The target was a bacterial N-acetyltransferase, or possibly one domain of it.

Target sequence: MKNGFTISTDKNKLDVDTIHDYLCNRSYWGKGRTIEVVQKSIDHSLCFGVYDENDHFFGFARVVTDYTVFAYLMDLFILEPYRNRGIGKKLVDHIVNDASFTDIRFWRLDTMDAHGLYRKYGFKEPARPERIMEKRKISN

Starting antibody Fv, with each chain numbered sequentially: VH: QVQLQQSGPELVKPGASVKISCKASGYDFTGYMMNWVKQRPGQGLEWIGRIFIFNDEANYSEKFKGKATLTADKSSSTAYMHLSSLTSVDSAVYFCAREQISSVSDDDEIYWGQGTSVTVSS VL: DILLTQSPAILSVSPGERVSLSCRASQSISLYLHWYQQRTNGSPRPLIKYAPQSFSGIPSRFSGSGSGTDFTLNINSVESEDIADYFCQQVYKMPDTFGAGTKLELK

Predicted complex (target, then binder):
Amino acid sequence: MKNGFTISTDKNKLDVDTIHDYLCNRSYWGKGRTIEVVQKSIDHSLCFGVYDENDHFFGFARVVTDYTVFAYLMDLFILEPYRNRGIGKKLVDHIVNDASFTDIRFWRLDTMDAHGLYRKYGFKEPARPERIMEKRKISN
Amino acid sequence: QVQLQQSGPELVKPGASVKISCKASGYDFTGYMMNWVKQRPGQGLEWIGRIFIFNDEANYSEKFKGKATLTADKSSSTAYMHLSSLTSVDSAVYFCAREQISSVSDDDEIYWGQGTSVTVSS
Amino acid sequence: DILLTQSPAILSVSPGERVSLSCRASQSISLYLHWYQQRTNGSPRPLIKYAPQSFSGIPSRFSGSGSGTDFTLNINSVESEDIADYFCQQVYKMPDTFGAGTKLELK
């Protein structure tokens, strides 16, 4: 194994402080999330942590799902020093092929930067974008 | 081929403002952040801030809040830094530098512009 | 803010010598350190990323090491074109900060 890492769904192993710092301060999508918001999102998701051989946390993703119809892949990242080693690809591969998701009919995600990665696993731009609606929270 | 072409030298009076441009080519402009860095003659480098091109969100070093404003024009692939209320301590060379924003990026190379000299005459 | 202390401030060398440049952080920054070369009137040239990794196209005589608080840039056989200023940058916590630099000059 060229990188010597493991992927675990054990939430007790997650480095929540590092996850919060990355999402809030370094990601393009998570600015302003408090640690309480991050913890609550972890509590309500299936979470995947990526660890080196000494159990040092360096990657994360979470899936919001009912385990039967729908899954939404969210907050996927590899910490910057561990990138460009194929680990992000292996994390996506692990998630989409997890036995918990054999019944899932469709997946969704948002991405600005990784379309090529996700396309390898069958993600495409929506075929019928006119059927997709969103509601954004309006500030008070 | 990635290039960052900055606007030319500025000679300005105290109290004036200046807007420096950084035109990007050779890559997907909206897929990266743009950093801005200050270098005074004979001194080290000082990070001013960065802007996420996709959504125009910027982060600033506390020292430069109120001094610098970062913007971008996606249609021209150009990032801008506006410096206000100039004084002699603002005389410096200013650089733009591209940084990845990907959570799993394949391209983590950093590219720097050639620098823009700003001189504030007393 | 995280302070980076570079030493020595000036290093005089002859071609072919092996040199080591130090960068010390005021707190742990894990592997989040970059090294840059800057020639007179030039832009910073990225050399080393995330402590030991090279940017594309960097000659193998340049290498980095360290983690936590103590970092080293090595040039295993200095060439005349390596005469420049060398800076470290931490990218661990905002604001990013830079060391004051080491000037590498010919004897």

All structures here were predicted by computer, and all outcomes were calculated from their interfaces rather than measured.

The first trial put histidine in place of heavy Asn55, a CDR-H2 residue that only grazed the target's Tyr28. This variant's predicted binding was weaker than that of the starting design, which remained the current lead. The histidine reached the target's Met112, and light Tyr32 settled against target Arg26. However, heavy Arg50 lost its hydrogen bond to the backbone of target Asn25, heavy Ser103 lost its bond to Asp113, and heavy Val104 left Leu117. The bulkier ring may have shifted the fit of neighbouring loops.

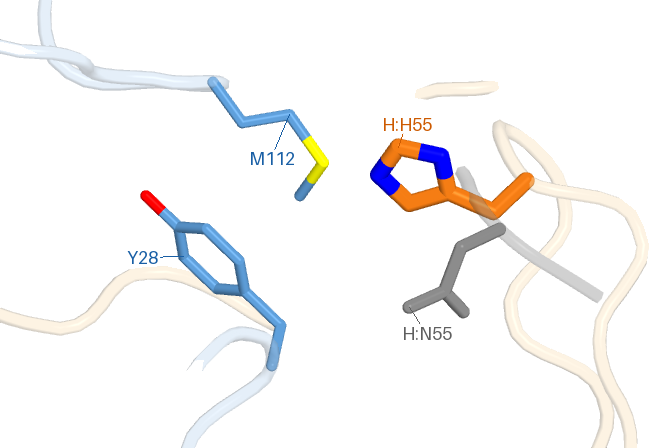
Histidine (orange) in place of heavy Asn55 (gray), with the target's Tyr28 and Met112 (blue). Each close-up shows one of several predicted models, with close polar atoms joined by dashes; the text follows the consensus of the predictions, so the two can differ.

The second trial combined serine in place of heavy Gln100, leucine in place of heavy Ile101 and tryptophan in place of light Tyr32. In CDR-H3, Gln100 had brushed the target's Arg83 and Ile101 had rested on its Tyr28. In CDR-L1, Tyr32 had hydrogen-bonded to target Arg26 and Glu80 and lain against Glu80 and Pro81. These changes left the antibody a much weaker binder in the model, and they were dropped. No reliable bound arrangement emerged. Losing the tyrosine hydroxyl was a plausible cause, but its effect could not be separated from the others.

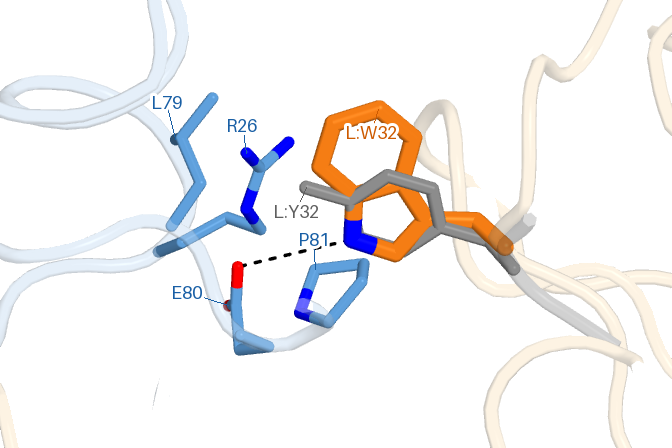
Tryptophan in place of light Tyr32, with the target's Arg26, Glu80 and Pro81.

Next came aspartate in place of heavy Glu57, tyrosine in place of heavy Ile101 and tryptophan in place of light Gln53. Glu57, in CDR-H2, had touched the target's Lys31, and Ile101 its Tyr28. Gln53, in CDR-L2, had hydrogen-bonded to the backbone of target Pro81. The model expected binding to hold, and the current lead was retained. Asp57 formed a salt bridge with Lys31, Tyr101 stayed against Tyr28, and Trp53 traded the hydrogen bond for contact with target Arg85. Heavy Phe54 also reached Tyr28, while heavy Ser103 lost its bond to target Asp113. Gains and losses may have cancelled.

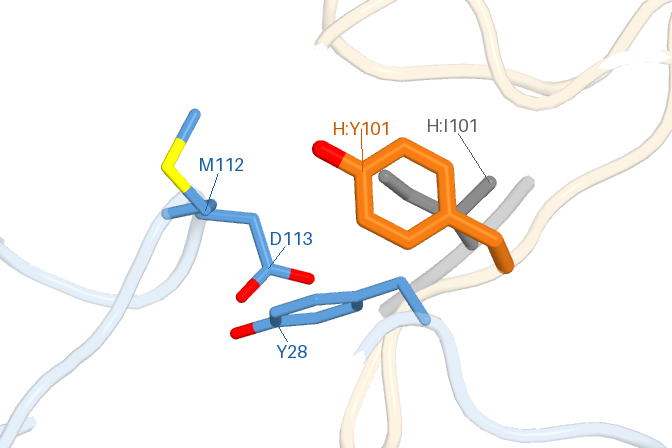
Tyrosine in place of heavy Ile101, with the target's Tyr28, Met112 and Asp113.

The fourth trial placed asparagine at heavy Asp28, a CDR-H1 position with no lasting hold on the target. The change was likely a wash for predicted binding and was not kept. The asparagine found no partner either, although heavy Phe54 again met target Tyr28. This charge probably lay too far from the interface to matter.

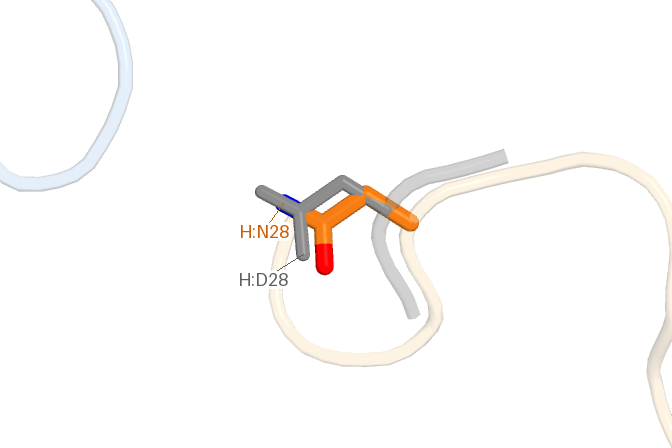
Asparagine in place of heavy Asp28, with no target residue near enough to be drawn.

The fifth trial put asparagine in place of light Lys49, a framework residue that just reached the target's Asn84. With it, the antibody appeared in the model to underperform the current lead, so lysine stayed. The shorter side chain made no stable contact, and heavy Ser103 lost its bond to target Asp113. The lysine may have helped position nearby loops, but the contacts left the cause unclear.

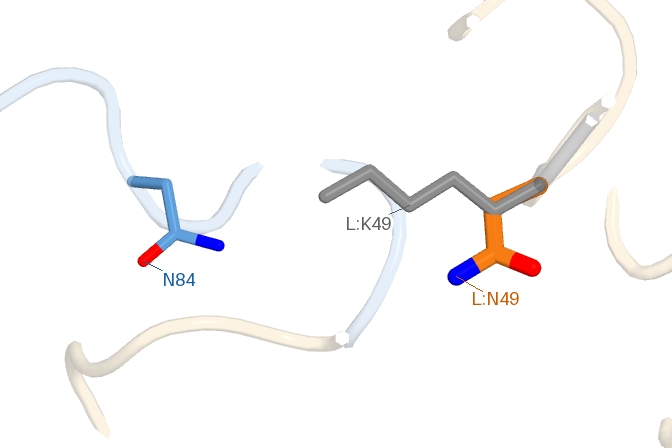
Asparagine in place of light Lys49, with the target's Asn84.

The sixth trial made three heavy-chain changes: aspartate in place of Glu57, methionine in place of Ile101 and glycine in place of Ser103. Glu57 and Ile101 had contacted the target's Lys31 and Tyr28, respectively. Ser103, in CDR-H3, had nestled against target Trp29 and Phe77 and hydrogen-bonded to Asp113 and the backbones of Leu76 and Ile78. Binding was computed to be stronger, and this variant became the current lead.

Asp57 formed its salt bridge with Lys31, and Met101 spanned target Tyr28 and Asp113. Gly103 gave up the serine's side-chain contacts, but its backbone kept the bond to Ile78 and gained one to target Arg83. Heavy Ser102 added a backbone bond to Asp113, and light Tyr32 leaned on target Arg26. A flexible methionine and a compact glycine may have let CDR-H3 seat more closely, although no change could be credited alone.

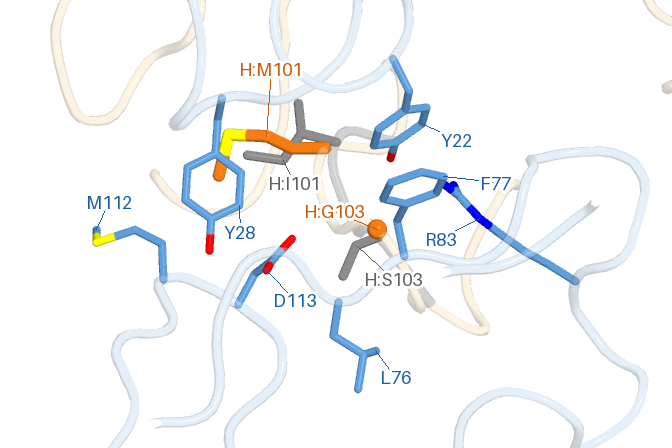
Glycine in place of heavy Ser103 and methionine in place of heavy Ile101, with target residues including Tyr28, Phe77, Arg83 and Asp113.

The seventh trial put aspartate in place of heavy Phe54, whose CDR-H2 ring now lay against the target's Tyr28 and Met112. The change left a weaker predicted binder and was discarded. Aspartate still touched Met112 but no longer reached Tyr28. A short, charged group was probably a poor substitute for a ring on this largely nonpolar patch.

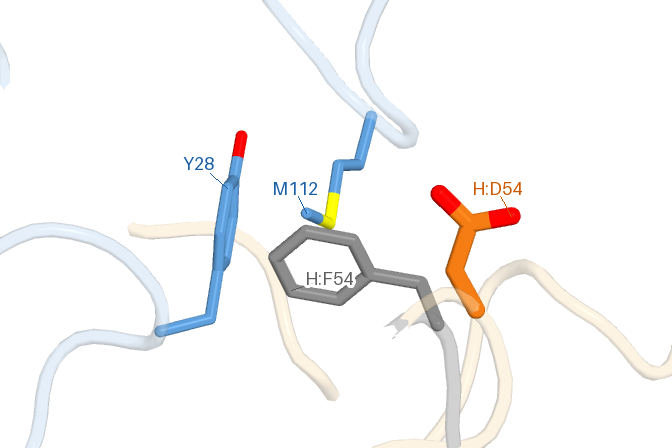
Aspartate in place of heavy Phe54, with the target's Tyr28 and Met112.

The eighth trial combined tyrosine in place of heavy Phe54, glutamate in place of heavy Asp108 and leucine in place of light Tyr32. Phe54 had covered target Tyr28 and Met112, and Asp108, in CDR-H3, had hydrogen-bonded to target Asn84. Tyr32 had engaged target Arg26, Glu80 and Pro81. The model expected binding to fall sharply, and the current lead stood. The antibody could not be placed on the target with confidence. Leucine, like tryptophan earlier, lacked the hydroxyl of Tyr32, which suggested that the group mattered, but again other changes shared the suspicion.

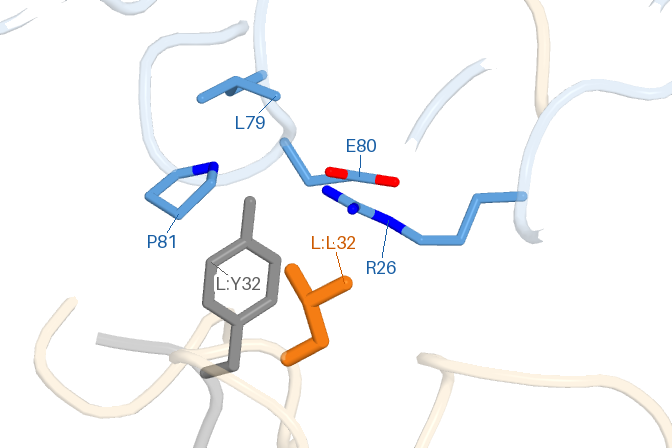
Leucine in place of light Tyr32, with the target's Arg26, Glu80 and Pro81.

The ninth trial brought aspartate in place of heavy Ser102, tyrosine in place of heavy Asp108 and threonine in place of light Tyr50. Ser102, in CDR-H3, had hydrogen-bonded to the target's Arg83 and Asp113, and Asp108 to its Asn84. Tyr50, in CDR-L2, had rested on target Glu80 and Pro81. By prediction, the set was likely a severe setback, and it was abandoned. The model settled on no dependable complex. Repulsion between the new aspartate and Asp113 could have contributed, as could the loss of the ring over Pro81 or of the bond to Asn84.

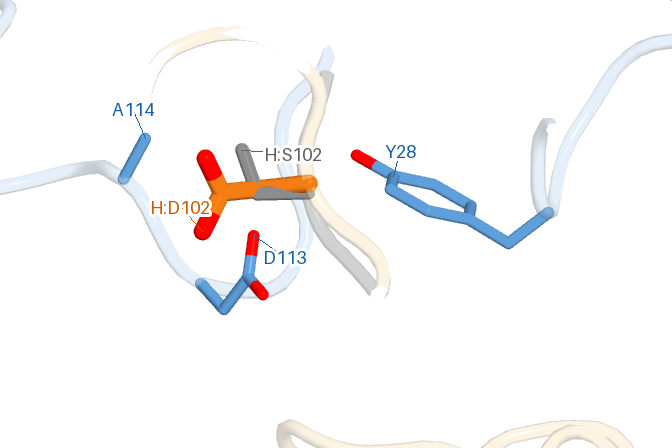
Aspartate in place of heavy Ser102, with the target's Tyr28, Asp113 and Ala114.

The tenth trial returned to histidine in place of heavy Asn55, which still only skimmed target Tyr28. The modelled variant appeared to fall far short of the current lead and was set aside. Histidine made the same faint contact. Meanwhile, heavy Ser102 lost its backbone bond to target Asp113, heavy Val104 left Phe77, and light Tyr32 no longer pressed against Arg26. The cost again seemed to be paid elsewhere in the interface.

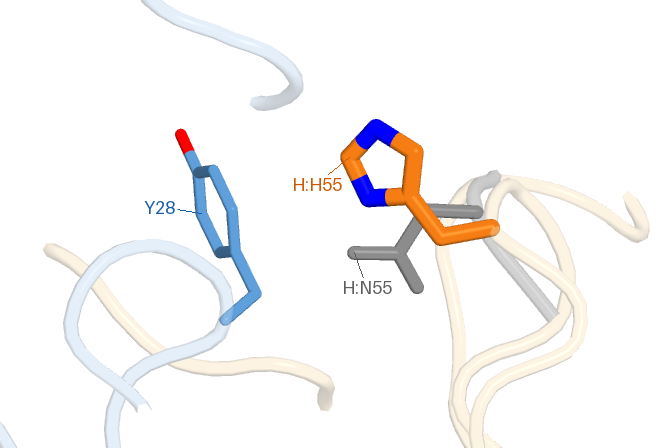
Histidine in place of heavy Asn55, with the target's Tyr28.

The eleventh trial put threonine in place of heavy Gly31, a CDR-H1 residue at the fringe of the target's Asp113. Predicted binding was on par with that of the current lead, so glycine was kept. Threonine made fuller contact with Asp113, while heavy Val104 lost touch with target Phe77. The position apparently had room for a small side chain but gained nothing overall from it.

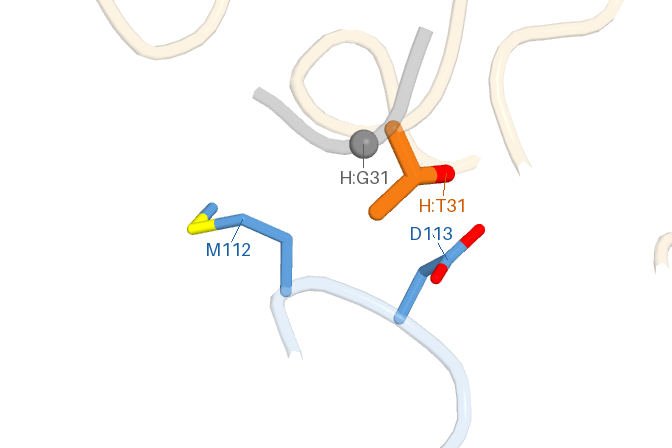
Threonine in place of heavy Gly31, with the target's Met112 and Asp113.

The twelfth trial put proline in place of heavy Ser102, which had bonded to target Arg83 through its backbone and to Asp113 through both backbone and side chain. Proline left the antibody a stronger predicted binder, and the variant became the current lead. The serine's bonds disappeared, and the ring fitted against the target's Tyr22, Arg26, Ser27 and Tyr28, where a helix gave way to a loop.

New backbone hydrogen bonds ran from heavy Met101 to target Arg83, heavy Gly103 to Tyr22, and light Val91 to Arg26. Heavy Phe52 lost contact with target Ser27, and light Tyr32 lost its hydrogen bond to Arg26. Because proline restricts the backbone, it probably held CDR-H3 in a shape suited to this surface while adding nonpolar contact of its own.

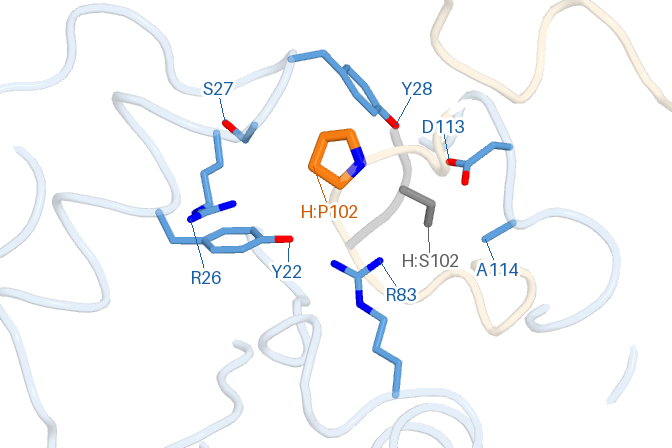
Proline in place of heavy Ser102, with target residues including Tyr22, Arg26, Ser27 and Tyr28.

The thirteenth trial tested histidine in place of heavy Asn55 in this new setting, where the asparagine had no consistent target contact. The model expected binding to fall, and asparagine stayed. Histidine reached target Met112, but neighbouring heavy Phe54 came away from Tyr28. In every background, histidine here had cost contacts elsewhere, suggesting that the smaller residue helped preserve the surrounding fit.

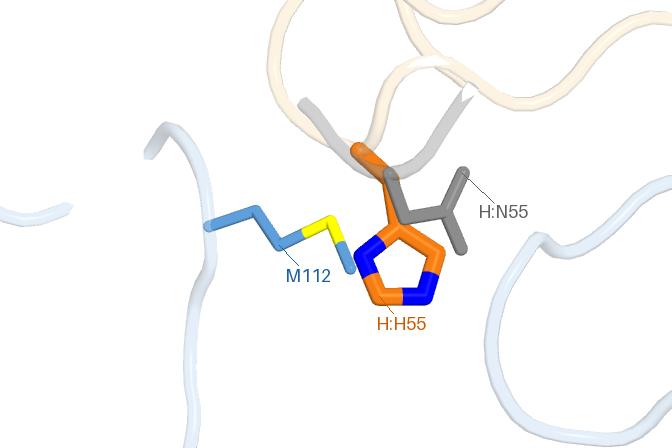
Histidine in place of heavy Asn55, with the target's Met112.

The fourteenth trial combined tyrosine in place of heavy Phe54, alanine in place of heavy Gly103 and threonine in place of light Val91. Phe54 had lain on target Tyr28 and Met112. The backbone of Gly103 had bonded to target Tyr22, Ile78 and Arg83, and that of Val91, in CDR-L3, to Arg26. The combination was likely a large setback for predicted binding and was not adopted.

Tyr54 kept the ring contacts and added a hydrogen bond to the backbone of Tyr28, and Thr91 kept the bond to Arg26. Ala103 touched target Trp29 and held Ile78 and Arg83, but lost Tyr22. Heavy Val104 moved from target Leu76 and Leu117 toward Ile78. The added methyl group may have displaced the loop, though this trial did not isolate it.

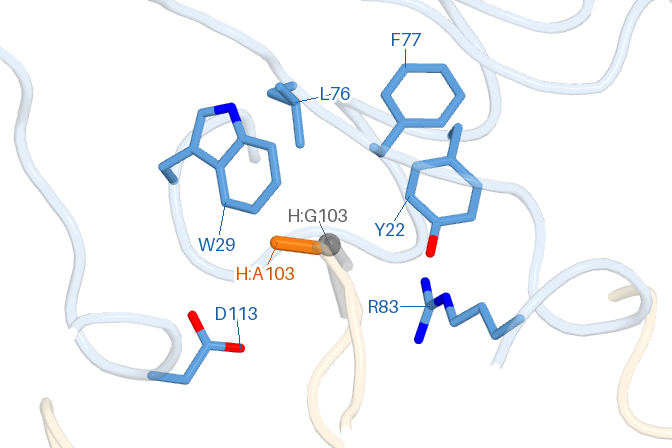
Alanine in place of heavy Gly103, with target residues including Tyr22, Trp29, Leu76 and Arg83.

The fifteenth trial put asparagine in place of heavy Ser105, a CDR-H3 residue in slight contact with the target's Arg83 and Asp113. In the model, the variant appeared to match the current lead, which was retained. Asn105 hydrogen-bonded to Arg83 through its backbone and to Asp113 through its side chain. Those bonds may only have repaid the cost of shedding water from the polar groups.

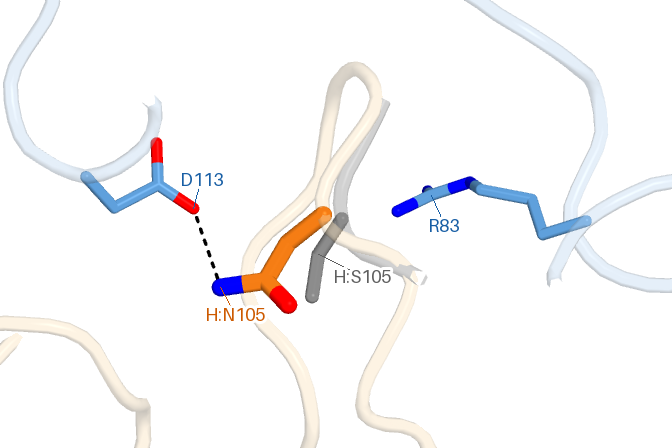
Asparagine in place of heavy Ser105, with the target's Arg83 and Asp113.

The best design was therefore that of the twelfth trial, carrying heavy Asp57, Met101, Pro102 and Gly103. It was predicted to bind far better than the starting design, although its modelled interface was only moderately certain.

Final sequence: VH: QVQLQQSGPELVKPGASVKISCKASGYDFTGYMMNWVKQRPGQGLEWIGRIFIFNDDANYSEKFKGKATLTADKSSSTAYMHLSSLTSVDSAVYFCAREQMPGVSDDDEIYWGQGTSVTVSS VL: DILLTQSPAILSVSPGERVSLSCRASQSISLYLHWYQQRTNGSPRPLIKYAPQSFSGIPSRFSGSGSGTDFTLNINSVESEDIADYFCQQVYKMPDTFGAGTKLELK

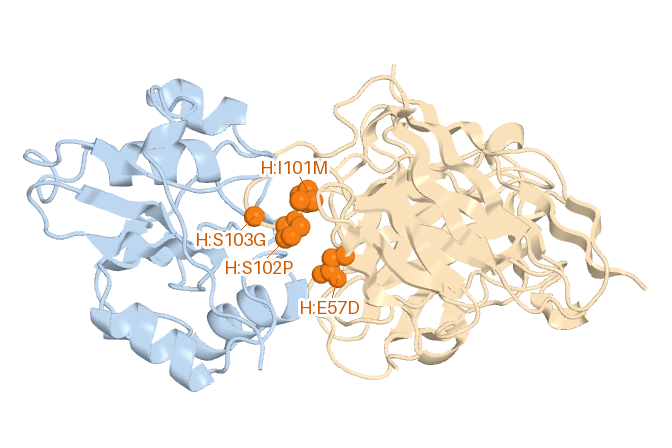
The final complex, with the target in pale blue, the binder in pale orange and the side chains that differ from the start as orange spheres.

For this target, the predictions favored a closely seated CDR-H3 that bonded through its backbone to target Tyr22, Ile78 and Arg83. Proline at heavy 102, against the surface around target Tyr28, was the only gain traced to a single change. It was flanked by flexible methionine at 101 and glycine at 103, with nonpolar Val104 against target Leu76, Phe77 and Leu117. Heavy Asp106 and Asp108 supplied polar partners for target Asn84. The salt bridge from heavy Asp57 was absent from the final interface, so its value remained uncertain.

Around this loop, the favored design kept aromatic rings at heavy 52 and 54 against target Tyr28, the latter also covering Met112. It kept tyrosines at light 32 and 50 over target Glu80 and Pro81, and light-chain backbone bonds from positions 91 and 92 to Arg26. The predictions argued against aspartate at heavy 54, histidine at heavy 55 and asparagine at light 49. On the less direct evidence of combined changes, they also discouraged replacing either light-chain tyrosine or heavy Asp108, placing an acid at heavy 102, or enlarging heavy Gly103. Extra contacts at the margins brought no predicted benefit, and several came at the expense of contacts the interface already had.